# Side-chain substitutions in a nanobody against ribosomal protein uS8

## The starting design

The starting design is a 116-residue nanobody (VHH) modelled against bacterial uS8, a protein of the small ribosomal subunit.

Target sequence: MNTDPIADFLTRVRNASSARKKVVEIPASNTKKAMTKILFEKGYISNYKFEEDDKQGVIKIALKYNPSTKTPAITKLQRISSPGLRKYSNSKELPRVLNGLGIAIVSTSKGVVTDKEARTQNIGGEVLCYVY

Starting nanobody: EVQLVESGGGLVQAGGSLRLSCAASGSTVSTNPVGWYRQAPGKQRVVVASILPNGRTLYSNSVKGRFTISRDNAKNTVYLQMNSLKPEDTAVYYCWLLDDNMKAYWGQGTQVTVSS

The two are predicted to dock like this:
């Protein structure tokens, strides 16, 4: 039983990136799909695909590396809120990860967004992770 | 453990250039976020420029187009090339590094003074 599916998602991406894998496959969920879209939009992965199956579906992520140095586009994926200790923030106190060079992914009443989007909409939520 | 040593500061006339260096030991600039902050007299320490291992950079609006952050992974050193310097760039410039535990390390600072 997976007690923290978001931590599992982050660990699978982190491990695949560290191993220099080209693609990682992860069981889908709505939150994981939303997080995947943010990772793509912010340049952390090169592409993604959502495939249907007889279950919850599969997320396929094409990982991104610097073509010269082979350095992964993702430096860190840090789980913040967890089932054992939820972490919430209002819009004014949302962290600026590395002064804006990274992002926080926040679950809000309006969906899963970045810290910048949450501040622009003046909404708070549960801080899921930091990415940089 | 982690130590950061800045150098290259000094007195320069407005419009001039300086290149700051930050030699790191106990951690690596190729695998960690690194960058520069500055603190003007009577003001808070603020970000100037940052660089990630993947090469992504961030510059404060006041220095964009004038300053360039770079690194030499073989020398474990990060640089700040400062061109078109202005008197308002006068500050103590600090190097910083963020380790795998998200703990920040700071150098002792190097003074940059820009005369008009």
């Amino acid at each position: 039983m997976n007690t923290d599916p978001i931590a599992d998602f982050l660990t699978r991406v982190r491990n695949a990136s560290s191993a220099r894998k080209k693609v990682v496959e992860i069981p889908a969920s709505n939150t994981k799909k939303a997080m995947t879209k943010i990772l793509f939009e912010k340049g952390y992965i090169s592409n993604y695909k959502f495939e249907e199956d007889d279950k919850q579906g599969v997320i396929k992520i094409a990982l991104k590396y610097n073509p010269s140095t082979k350095t992964p586009a993702i430096t860190k994926l840090q789980r913040i809120s967890s089932p054992g200790l939820r972490k919430y923030s209002n819009s004014k106190e949302l962290p600026r990860v590395l002064n804006g060079l990274g992002i926080a992914i926040v679950s809000t009443s309006k969906g899963v967004v970045t810290d910048k989007e949450a501040r622009t909409q003046n909404i708070g939520g549960e801080v899921l992770c930091y990415v940089y | 453990e982690v130590q950061l040593v800045e150098s290259g500061g000094g007195l320069v006339q407005a419009g001039g250039s300086l290149r700051l260096s930050c030699a790191a030991s106990g951690s690596t600039v190729s695998t960690n976020p690194v960058g520069w902050y500055r603190q003007a007299p009577g003001k808070q320490r603020v970000v100037v420029a940052s660089i990630l291992p993947n090469g992504r950079t961030l510059y404060s609006n006041s220095v964009k187009g004038r300053f360039t952050i770079s690194r030499d992974n073989a020398k474990n050193t990060v640089y700040l090339q400062m061109n078109s310097l202005k008197p308002e760039d006068t500050a103590v410039y600090y190097c910083w590094l963020l380790d795998d535990n998200m703990k920040a390390y700071w150098g002792q600072g190097t003074q940059v003074t820009v005369s008009s």

Residues are numbered sequentially along each chain, without an antibody numbering scheme. All structures and binding effects described here are computed, and none is an experimental measurement.

The nanobody sits against a patch of strands and loops. In its CDR2, L52 and L58 pack against the target's L101, with L52 also reaching Y132 and L58 reaching G100. The binder's P53 rests on target T75, its N54 hydrogen-bonds to the backbone of target A73, and its R56 hydrogen-bonds to target Y44 and the backbone of target L101.

From CDR1, P33 lies against the target's L98 and Y132. In CDR3, the binder's own L98 meets target Y132, its D100 makes a backbone hydrogen bond to target K76, and its M102 covers target Q78 and Y130. The framework residues Y37 and V47 contact the target's N99. Each step below makes one substitution in the best design so far.

## P53I

With P53I in CDR2, the nanobody is predicted to bind much more weakly than the starting design. The proline packs against the target's T75, whereas the isoleucine variant has no reliable bound arrangement. Isoleucine is also nonpolar, but it lacks the ring that restrains the backbone, so the loop may lose a shape it needs.

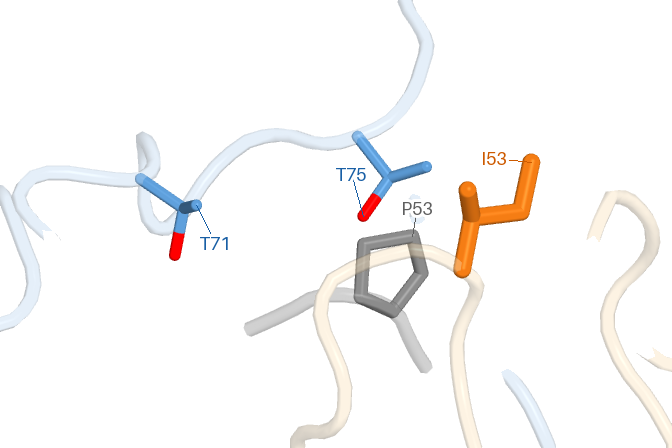
P53I beside target T71 and T75, with the old side chain in gray, the new one in orange and target residues in blue. In every panel, a dashed line is a polar contact in that particular model; some don't hold up in repeat predictions, and the text doesn't count them.

## L52M

L52M, one position earlier, sends computed binding sharply down. The leucine lies against both L101 and Y132 of the target, and with methionine the complex cannot be modelled with confidence. Hydrophobicity alone seems insufficient here: a compact, branched side chain probably fits these two residues better than a longer, flexible one.

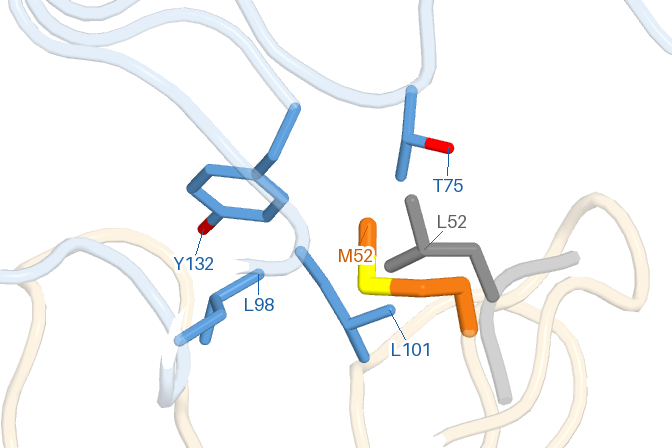
L52M with target T75, L98, L101 and Y132.

## I51W

The CDR2 variant I51W scores far below the starting design. The isoleucine only grazes the target's L101, so the loss of that contact hardly explains the result, and the variant's placement is uncertain. This position usually points into a nanobody's core, where a bulky indole could distort the base of the loop.

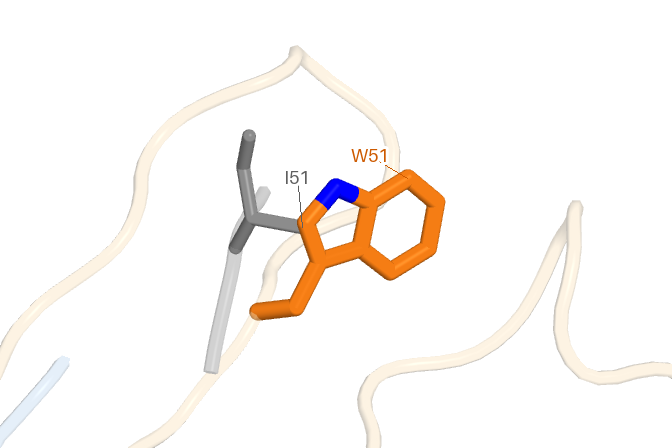
I51W, with no target residue near enough to be drawn.

## T31I

Predicted affinity decreases with T31I in CDR1. The threonine makes only marginal contact with the target's T75, and no dependable complex emerges for the isoleucine. The substitution exchanges a hydroxyl for more nonpolar bulk, but the contacts do not reveal why this is unfavorable.

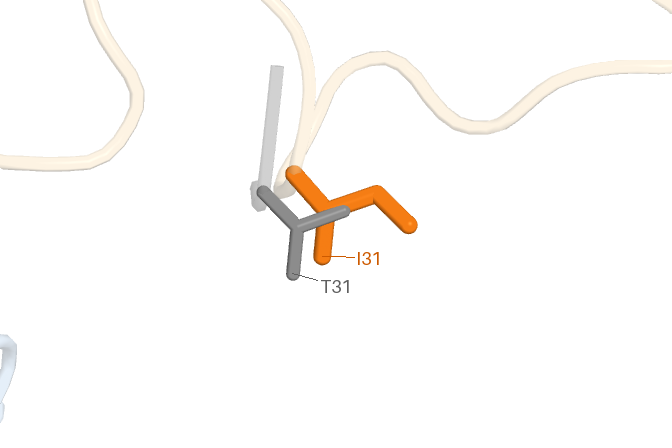
T31I, shown without target residues because none lies close enough.

## D100N

D100N in CDR3 leaves computed binding essentially unchanged, and the starting design is retained. Aspartate and asparagine both make the same backbone hydrogen bond to the target's K76. An acid near a lysine might suggest an important charge pair, yet the neutral amide of similar size does about as well, which implies that the charge contributes little.

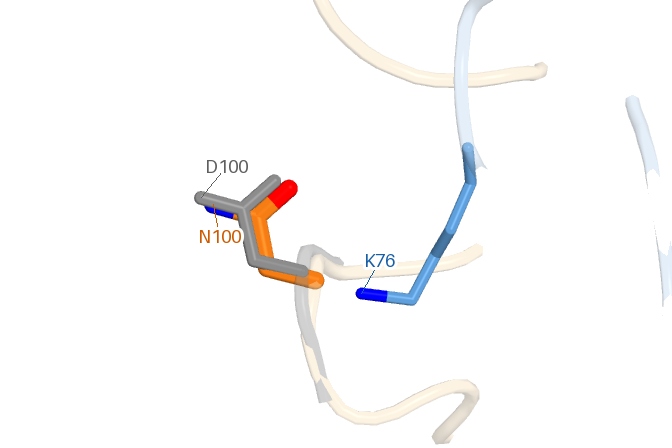
D100N next to target K76.

## P53K

Substituting lysine in CDR2, P53K, gives a design that ranks much lower than the start. Where proline sits against the target's T75, the lysine variant yields no trustworthy geometry. A long, charged chain fares poorly just as the branched, nonpolar one does, pointing to the loss of proline as the shared cause.

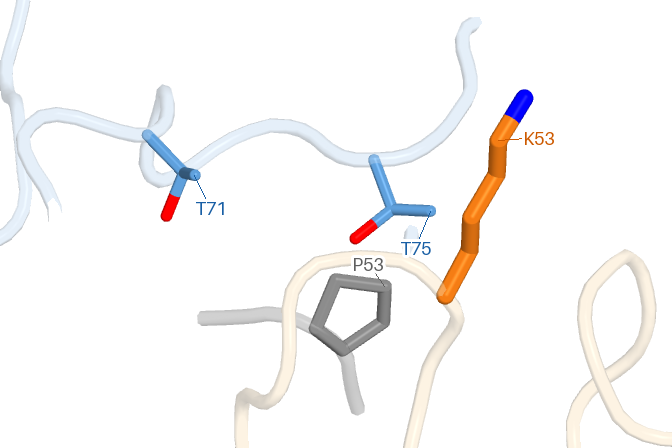
P53K near target T71 and T75.

## D100E

The CDR3 substitution D100E is predicted to bind more weakly than the starting design. The backbone hydrogen bond to the target's K76 can no longer be confirmed, since the variant's position on the target is unresolved. Glutamate keeps the charge and adds a methylene group. Taken with D100N, this suggests that side-chain length matters more than charge here.

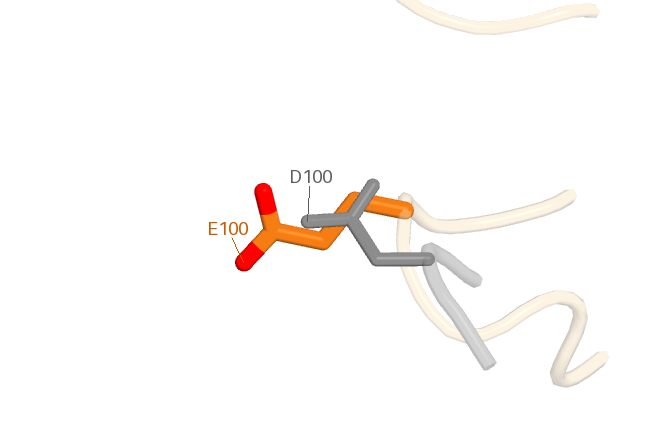
D100E, with no target residue within drawing range.

## P33T

Computed binding falls steeply with P33T in CDR1. The proline packs against the target's L98 and Y132, while the threonine variant finds no convincing fit. Proline rings often sit well against aromatic side chains, and threonine probably gives up both that nonpolar surface and the restraint on the backbone.

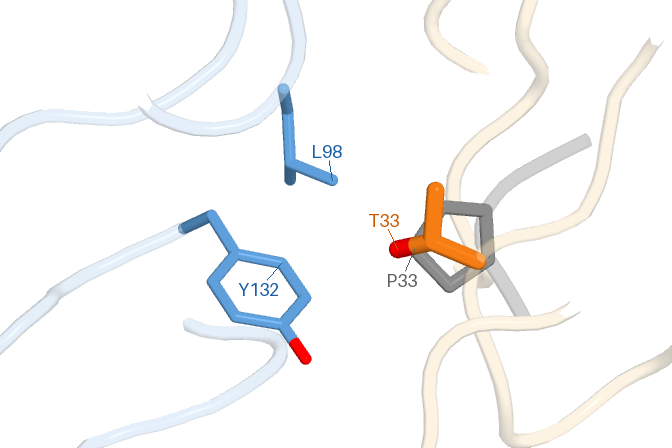
P33T with target L98 and Y132.

## P53T

P53T scores well below the starting design, by a large margin. Once more, the proline's contact with the target's T75 gives way to an ill-defined complex. Threonine is close to proline in size, so excess bulk is unlikely to be the whole explanation at this position. Nonpolar, charged and small polar replacements all lose ground, consistent with a need for the ring itself.

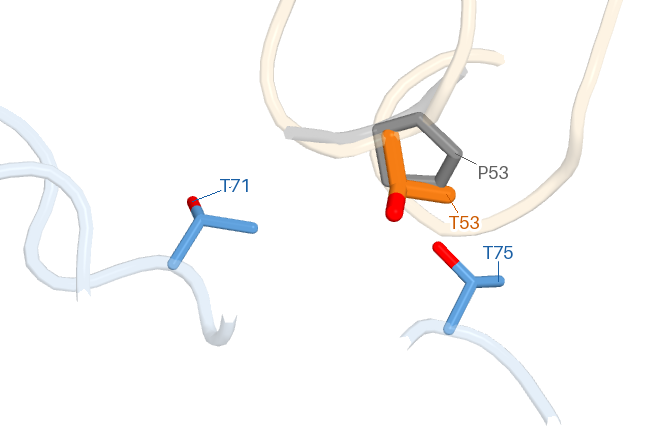
P53T laid onto the earlier design's pose, with target T71 and T75.

## L58A

With L58A in CDR2, the design ranks lower than the start. The leucine covers G100 and L101 in a loop of the target, and the alanine variant cannot be placed reliably. A lone methyl group presumably falls short of this loop and leaves its nonpolar surface uncovered.

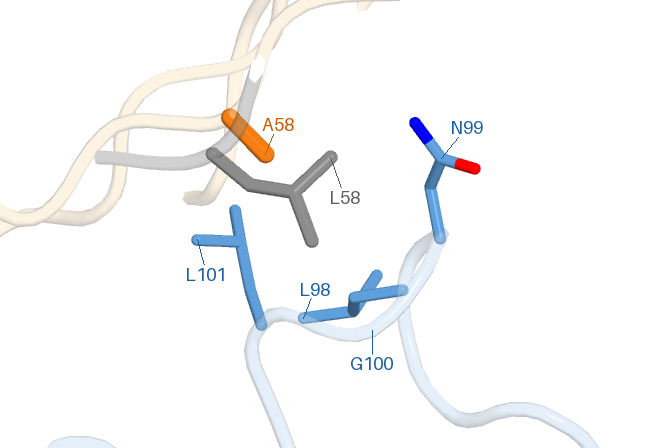
L58A facing target L98, N99, G100 and L101.

## R56L

Predicted affinity decreases greatly with R56L in CDR2. The arginine packs against the target's L101 and hydrogen-bonds to both that residue's backbone and target Y44. No credible complex is obtained with leucine, which could in principle supply nonpolar contact but has no side-chain donor. The lost hydrogen bonding is a likely cause.

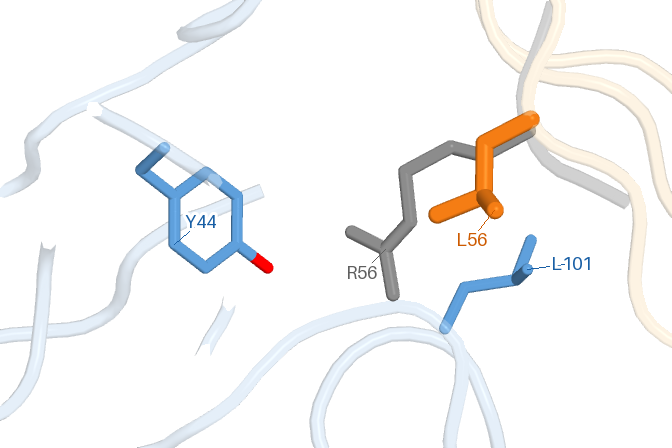
R56L with target Y44 and L101.

## S50K

The CDR2 variant S50K is predicted to bind much more tightly than the starting design and becomes the best design so far. The serine only brushes the target's L101, whereas the lysine forms a hydrogen bond to target N99. The binder's L58 also gains packing against N99. Lysine's length probably brings a donor to a polar group beyond serine's reach, and the additional contact suggests that the target loop settles differently against CDR2.

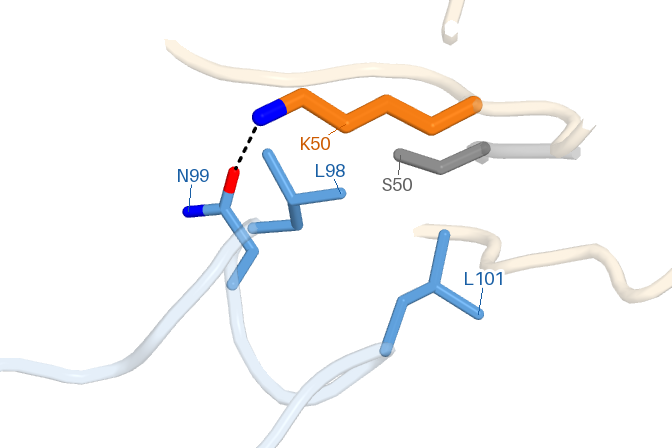
S50K with target L98, N99 and L101.

## R56F

Added to the S50K design, R56F makes computed binding drop sharply. In that design the arginine still packs against the target's L101 and hydrogen-bonds to its backbone, although the bond to target Y44 is absent. The phenylalanine variant's binding mode is uncertain. Neither an aliphatic nor an aromatic group replaces arginine, which suggests that the bond to the target backbone is the important feature.

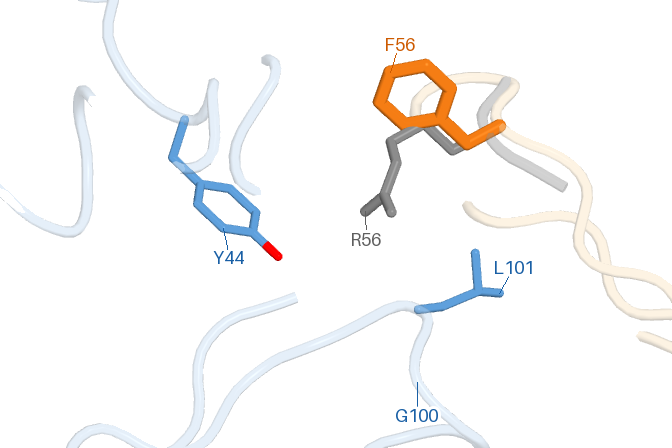
R56F laid onto the earlier design's pose, with target Y44, G100 and L101.

## L58Y

L58Y scores above the S50K design and is carried forward, so the best design so far contains S50K + L58Y. The tyrosine packs against the same target residues as the leucine, N99 and L101, so no new partner accounts for the gain. Its broad ring may cover them more fully, in keeping with the decline seen when alanine shortens this side chain.

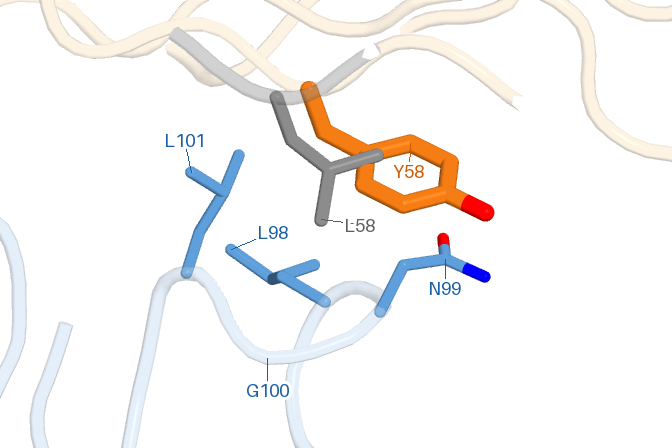
L58Y against target L98, N99, G100 and L101.

## Y58R

Y58R ranks far lower than S50K + L58Y, and the tyrosine stays. The arginine keeps contact with the target's L101 but trades packing on target N99 for a hydrogen bond to its backbone. An added hydrogen bond therefore need not improve a design. The flexible side chain may cover the loop less well than a ring, and its positive charge could be unfavorable near the binder's K50 and R56 or the target's R96.

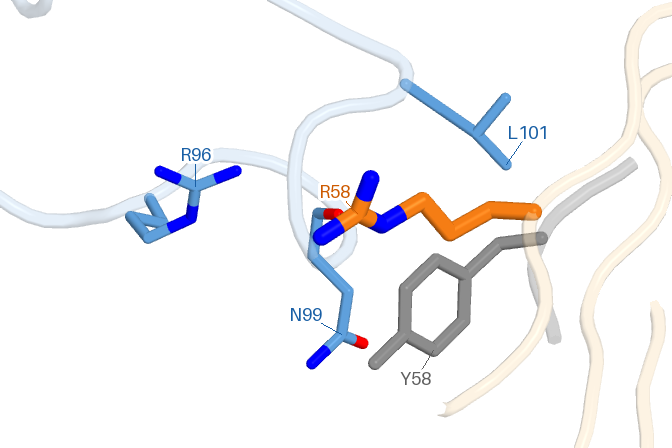
Y58R with target R96, N99 and L101.

## P33M

P33M in CDR1 is predicted to bind much more weakly than S50K + L58Y. The proline's packing against the target's L98 and Y132 has no well-defined counterpart in the methionine variant. Since nonpolar methionine and polar threonine both do poorly, the site probably depends on proline's compact, rigid shape.

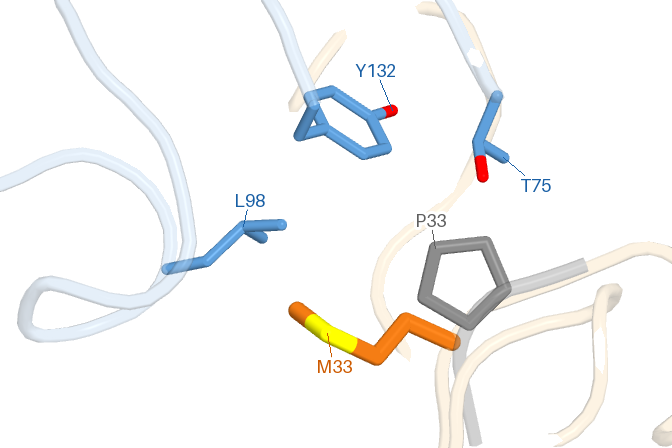
P33M with target T75, L98 and Y132.

## The resulting design

The best design overall is S50K + L58Y, whose predicted affinity is far higher than that of the start.

Final nanobody: EVQLVESGGGLVQAGGSLRLSCAASGSTVSTNPVGWYRQAPGKQRVVVAKILPNGRTYYSNSVKGRFTISRDNAKNTVYLQMNSLKPEDTAVYYCWLLDDNMKAYWGQGTQVTVSS

Its interface is modelled with moderate confidence and keeps most of the original contacts. The binder's W96 now packs against target L98, while the contacts from binder Y37 to target N99 and from binder L52 to target Y132 no longer appear.

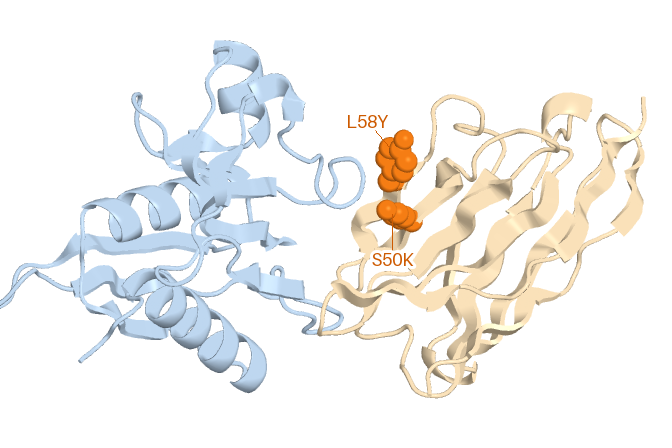
The whole final complex, with the target in pale blue, the binder in pale orange and the substituted K50 and Y58 side chains as orange spheres.

## What uS8 asks of a binder

The predictions favor a binder whose CDR2 closely engages the target loop from L98 to L101. On the binder, this means a long hydrogen-bond donor at position 50, here lysine reaching target N99, and a broad aromatic side chain at 58 covering target N99 and L101. Arginine is preferred at 56, where it bonds to the backbone of target L101, and leucine at 52, where it packs on that residue.

Around this center, the models favor prolines at binder positions 33 and 53, against target L98 and Y132 and against target T75, respectively. Binder position 100 accepts a short side chain, aspartate or asparagine, while keeping the backbone bond to target K76. The binder's V47, N54, W96, L98 and M102 also make contacts, but their preferences are untested.

The predictions argue against replacing either proline, putting a purely nonpolar group at binder position 56, or using alanine or arginine at 58. They also disfavor methionine at 52, glutamate at 100, and tryptophan at 51 or isoleucine at 31, even though those two positions hardly meet the target.